# Editing a nanobody against an antibiotic biosynthesis monooxygenase

The target was an antibiotic biosynthesis monooxygenase from Actinomycetes, and the binder a 121-residue nanobody. All structures and binding effects here were predicted by a model, not measured.

Target sequence: MFVSINHLGVPDGRENEISSRFDQVKGHLEKAGGFLRFRLLRPQSEGAKWLVYTEWETAADYDSWKNSPLFGRMHPHHGSPHDAPISASAEVVTYDVVTDCAP

Starting design: QVQLVETGGGSVQAGDSLTLSCAASERISSFNSVGWYRQVPGKEREPVAALVIKNGATNYADSVEGRFTISRDNAKNTMYLRMSSLKPEDTAVYYCAAISNRHFPLFYLYWGQGTQVTVSS

Numbering runs sequentially along each chain, without an antibody scheme.

The starting design bound in the model mainly through CDR3, its third binding loop. Binder F104 and P105 lay among hydrophobic residues from the target's helices and strands, including F22, L29, W56 and W65. The backbones of binder R102 and F104 hydrogen-bonded to target N6, while framework Y37 and CDR2 A50 rested against target loop residue F71. This was the first working design.

## S33A + H103Y

Benchmarked against the working design, S33A + H103Y ranked about equally for predicted binding. In CDR3, tyrosine traded histidine's hydrogen bond to target S87 for bonds to the backbone of target I86 and A88, suggesting that either polar ring suited this spot. CDR1 position 33 made no steady contact before or after. Neither edit was kept.

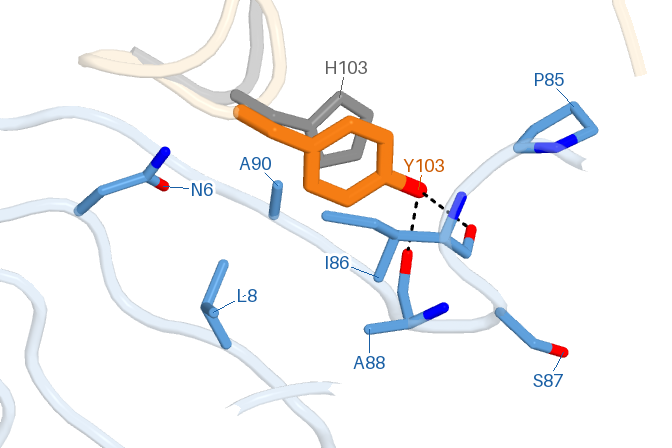
H103Y near target I86, S87, A88 and A90, with the old side chain gray, the new one orange and target residues blue. The close-ups each come from a single predicted structure, whose polar contacts are dashed; the text follows the consensus of the predictions, so the two can differ.

## H103R + Y108L

The H103R + Y108L mutant was predicted to lose affinity. It could not be placed reliably, so its contacts were unknown. The edits removed two CDR3 rings that had touched target P85 and hydrogen-bonded to target S87 and R21, respectively. Either loss could have mattered.

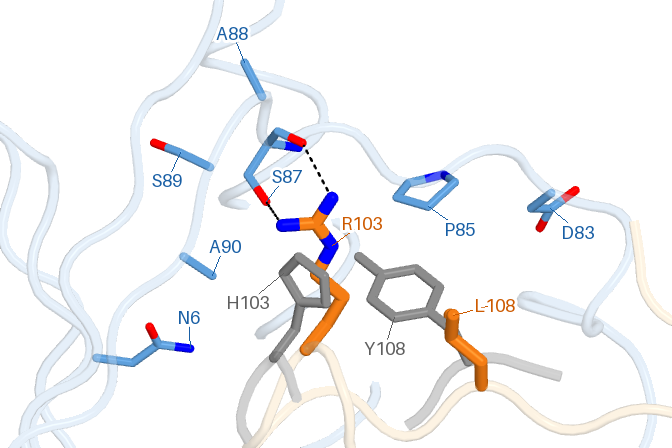
H103R + Y108L with target D83, P85, S87 and A90.

## H103R + P105W + L109V

With the working design as the baseline, H103R + P105W + L109V lowered predicted affinity. Again the binding position was uncertain. Binder P105 had nestled against target F22, V25, L29 and V52, where tryptophan may have been too large, although the repeated H103R was also suspect. L109V shortened a side chain that had touched target M74.

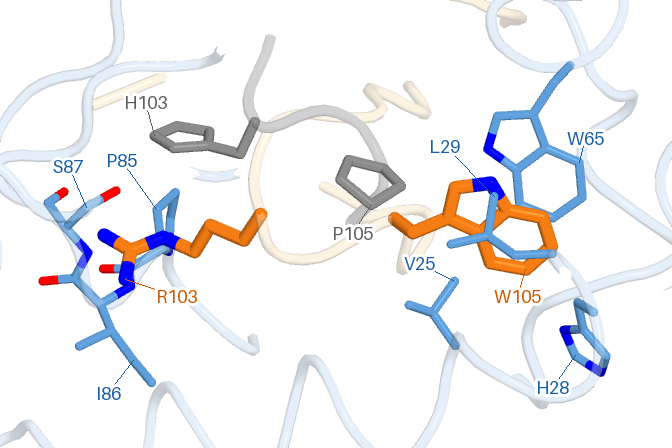
P105W + H103R laid onto the earlier pose, near target V25, L29, W65 and S87.

## N32T + N59I + L106I

Predicted binding with N32T + N59I + L106I improved. In CDR2, N59 had made no steady contact, whereas isoleucine offered a hydrophobic surface to target F71. Binder I106 kept leucine's contacts with target R21 and F22 and added V25 and H78. Binder T32 gave up asparagine's bonds to the backbone of target K66 and S68.

The pose also shifted, bringing binder R102 against target P85 and S87. Better hydrophobic packing plausibly helped, but no edit could be credited alone. This mutant became the working design.

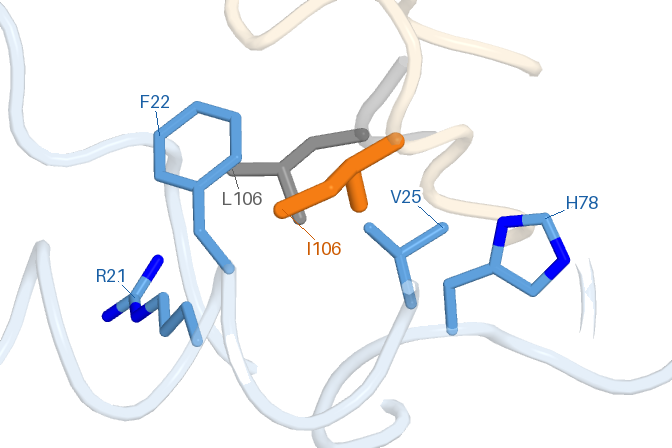
L106I beside target R21, F22, V25 and H78.

## R102K + L109A

Against the new working design, R102K + L109A ranked far lower for predicted binding. No dependable pose emerged. Binder R102 had hydrogen-bonded to target S87 and A88, and lysine keeps the charge but lacks arginine's broad, flat bonding group. Alanine also removed the side chain that had met target H77.

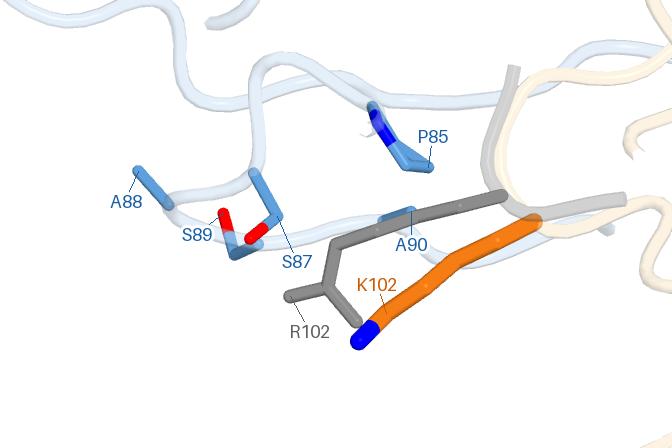
R102K near target P85, S87 and A88.

## I59N + R102K + I106G

The I59N + R102K + I106G mutant was expected to lose much of its affinity. Its placement was unresolved. Besides replacing arginine again, it removed the isoleucines that had covered target F71 and the helix bearing F22 and V25, leaving several plausible causes.

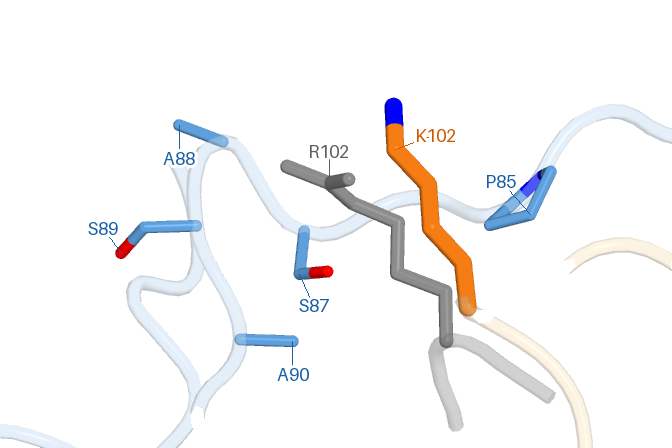
R102K laid onto the earlier pose, beside target P85, S87 and A88.

## I99P + N101F

Relative to the working design, I99P + N101F reduced predicted affinity. Proline preserved isoleucine's contact with target P69, and phenylalanine reached target K66 and P69 where asparagine had only grazed N6. However, binder R102 lost a bond to target S87, and binder Y110 left target P81 and D83. The added packing may have come at the expense of CDR3's shape.

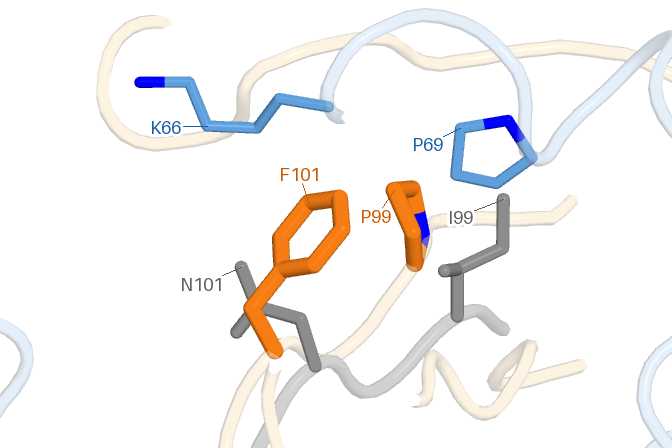
N101F + I99P beside target K66 and P69.

## A97S + F107H

Binding with A97S + F107H was predicted to strengthen. Binder F107 had leaned on target W65, K66 and P69. Histidine stayed against W65 and P69 and hydrogen-bonded to the W65 backbone, which phenylalanine's ring cannot do, while its own backbone bonded to target H78. Position 97 had no steady contact either way, making histidine the likelier contributor, though it was not isolated. Both edits entered the working design.

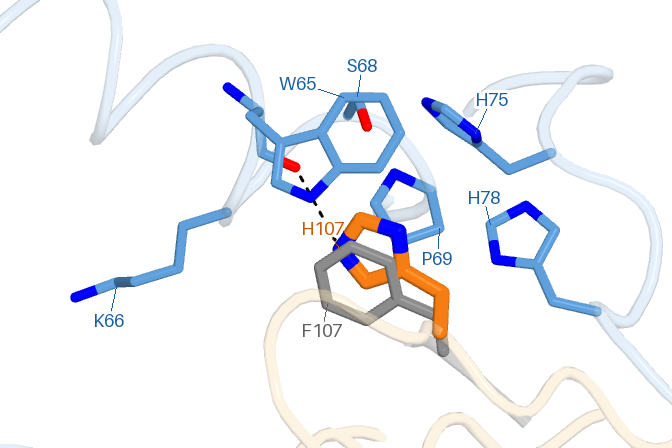
F107H with target W65, K66, P69 and H78.

## H103N + Y108D

Benchmarked against this working design, H103N + Y108D ranked lower for predicted binding. Binder H103 had by now been touching target L8, I18, F22, P85 and I86 and bonding to I86 and S87. The smaller asparagine kept only a contact with I86. Aspartate lost tyrosine's hold on target R21, H77 and P85 and merely brushed H82. Both positions thus gave up packing and hydrogen bonds.

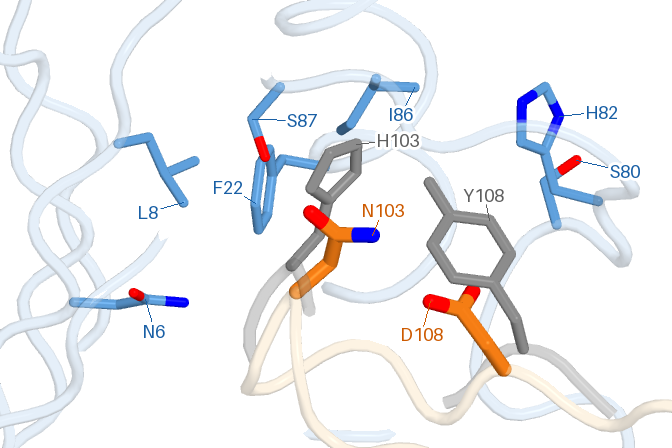
H103N + Y108D near target L8, F22, H82, I86 and S87.

## I99G + R102K

The I99G + R102K mutant was predicted to lose affinity sharply. Glycine dropped the contact with target P69, but lysine retained arginine's contacts with target N6, P85 and S87 and added A90. These changes did not explain so large a decline, though glycine may have loosened CDR3.

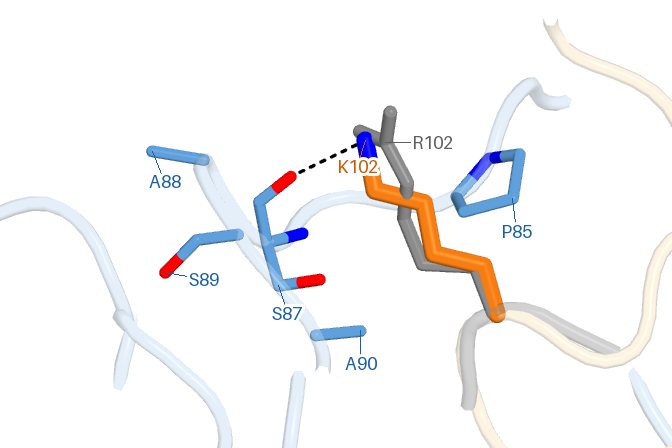
R102K beside target P85, S87 and A90.

## S100Q + R102Y + L109F

Taking the working design as the baseline, S100Q + R102Y + L109F lowered modelled affinity. Tyrosine spread over target P85, S87, S89 and A90 but lacked arginine's bond to the S87 backbone. Phenylalanine touched target H75, and the bond from binder 109's backbone to target H77 disappeared. Position 100 still only skimmed target P85. Aromatic packing apparently did not repay the lost hydrogen bonds.

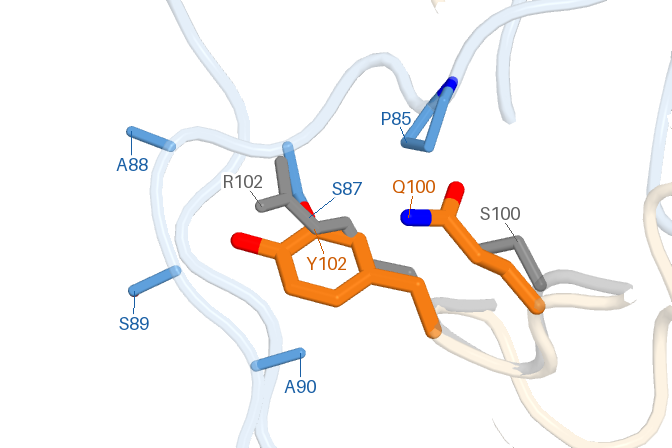
R102Y + S100Q near target P85, S87, S89 and A90.

## S33T + R102P

Predicted binding with S33T + R102P worsened. Threonine made fuller contact with target L70 than serine had. Proline stayed near target N6 and P85 but lost the bond to the S87 backbone, as tyrosine had. It may also have constrained the loop unfavorably.

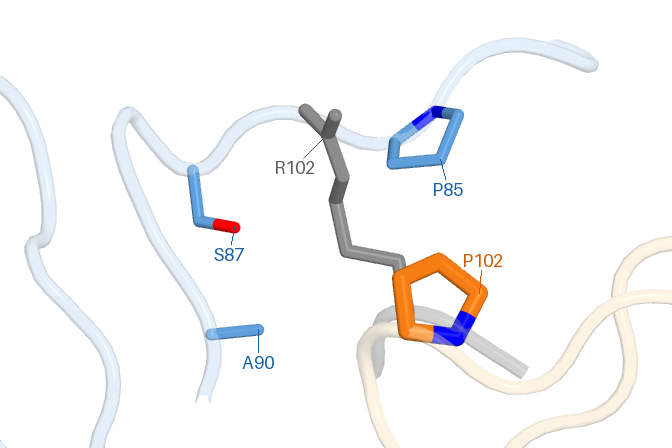
R102P with target P85, S87 and A90.

## R102K + H107F + L109V

Compared with the working design, R102K + H107F + L109V ranked far lower for predicted binding. The model settled on no trustworthy arrangement. H107F removed the ring that bonded to target W65, and L109V altered a residue beside target H77. Every mutant containing R102K had fallen steeply, which implicated lysine, although it always came with other edits.

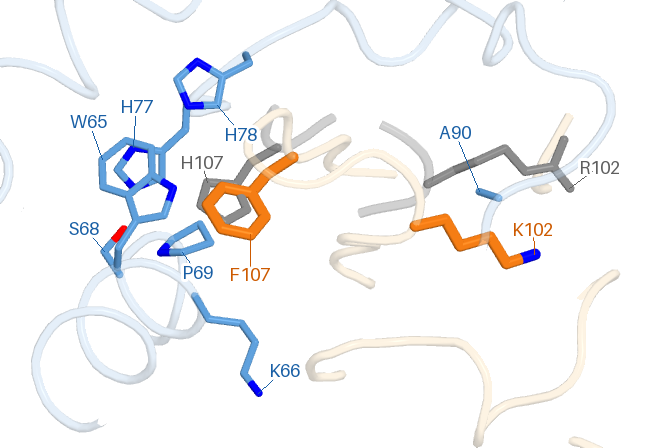
H107F + R102K near target W65, P69, H78 and A90.

## R102D + P105L

The R102D + P105L mutant was expected to bind far more weakly. Its pose was too uncertain to read. Aspartate shortened position 102 and reversed its charge. Leucine replaced a proline enclosed by target F22, L29, F38, T54 and W65, so it may have crowded that pocket or relaxed the loop's turn.

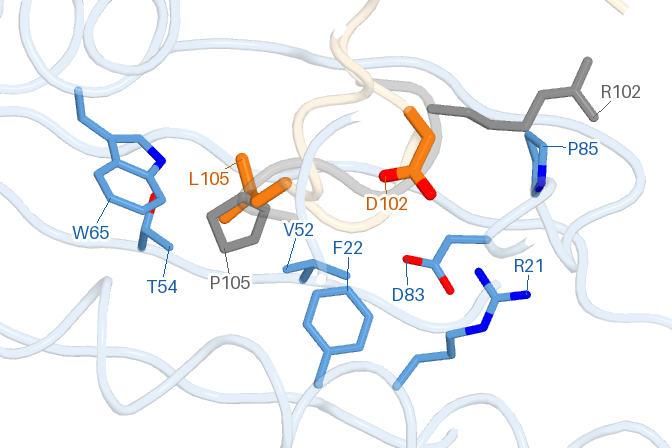
P105L + R102D near target F22, T54, W65 and P85.

## S100P + Y108R

From the working design's baseline, S100P + Y108R greatly lowered predicted affinity. No clear binding mode was found. Arginine put positive charge where tyrosine had bonded to target R21, inviting repulsion. Binder S100 had made little contact, but proline there could have distorted CDR3.

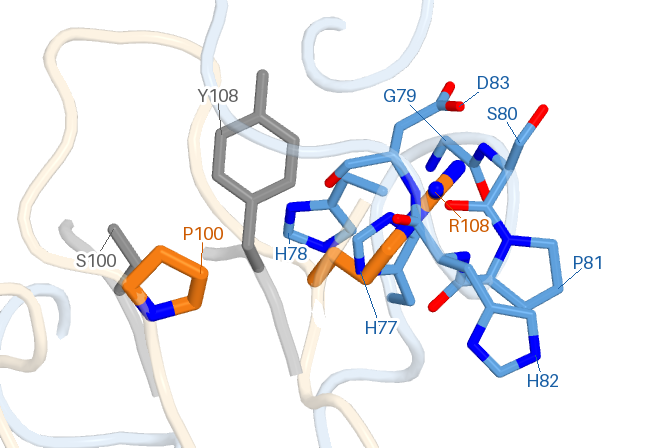
Y108R + S100P laid onto the earlier pose, near target H77, H78 and D83.

## Y108D + L109A

Predicted binding with Y108D + L109A improved. Aspartate exchanged tyrosine's hydrogen bond and packing for a salt bridge with target R21. Binder 109 lost its backbone bond to target H77 and only brushed M74, while binder Y37 gained contacts with target L70 and M74.

Both edits had appeared in weaker mutants, Y108D with H103N and L109A with R102K. Those partners may have caused the earlier losses, or the salt bridge may have needed the smaller neighbor. Both edits were kept.

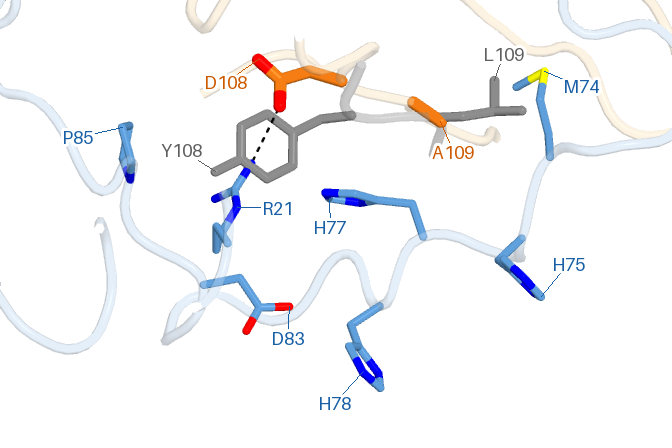
Y108D + L109A with target R21, M74, H77 and P85.

## The overall best design

That last mutant was the best, with predicted binding far better than the start and a confidently modelled interface. It carried N32T + N59I + A97S + L106I + F107H + Y108D + L109A.

Final design: QVQLVETGGGSVQAGDSLTLSCAASERISSFTSVGWYRQVPGKEREPVAALVIKNGATIYADSVEGRFTISRDNAKNTMYLRMSSLKPEDTAVYYCSAISNRHFPIHDAYWGQGTQVTVSS

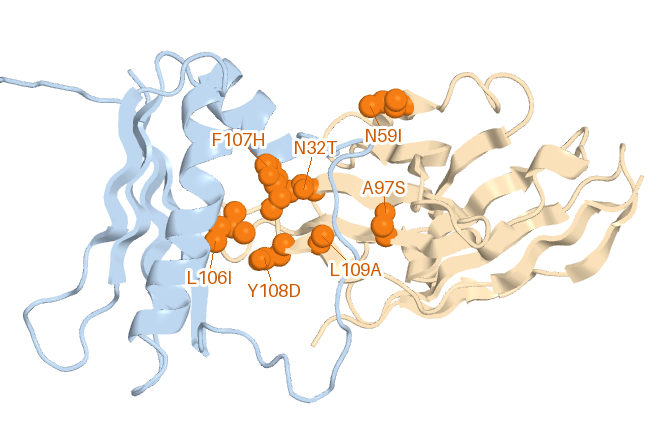
The final complex, target pale blue and binder pale orange, with side chains that differ from the start as orange spheres.

## What this target wants

The predictions favored a CDR3 that filled the hydrophobic pocket between the target's helices and strands. Binder F104, never edited, lay against target W56, Y62 and W65, with compact P105 and branched I106 against F22 and its neighbors.

Around that core, they favored polar partners: arginine at binder 102 and a hydrogen-bonding ring at 103 for target S87, histidine at 107 for the W65 backbone, and aspartate at 108, paired with alanine at 109, for R21. Hydrophobic binder I59 and I99 suited the target loop from P69 to M74.

The predictions disfavored replacing binder R102, even with lysine, putting arginine or asparagine at 103, enlarging P105, placing positive charge at 108, and adding glycine or proline to CDR3. All of these came from combined edits, so the effect of each alone remained an inference.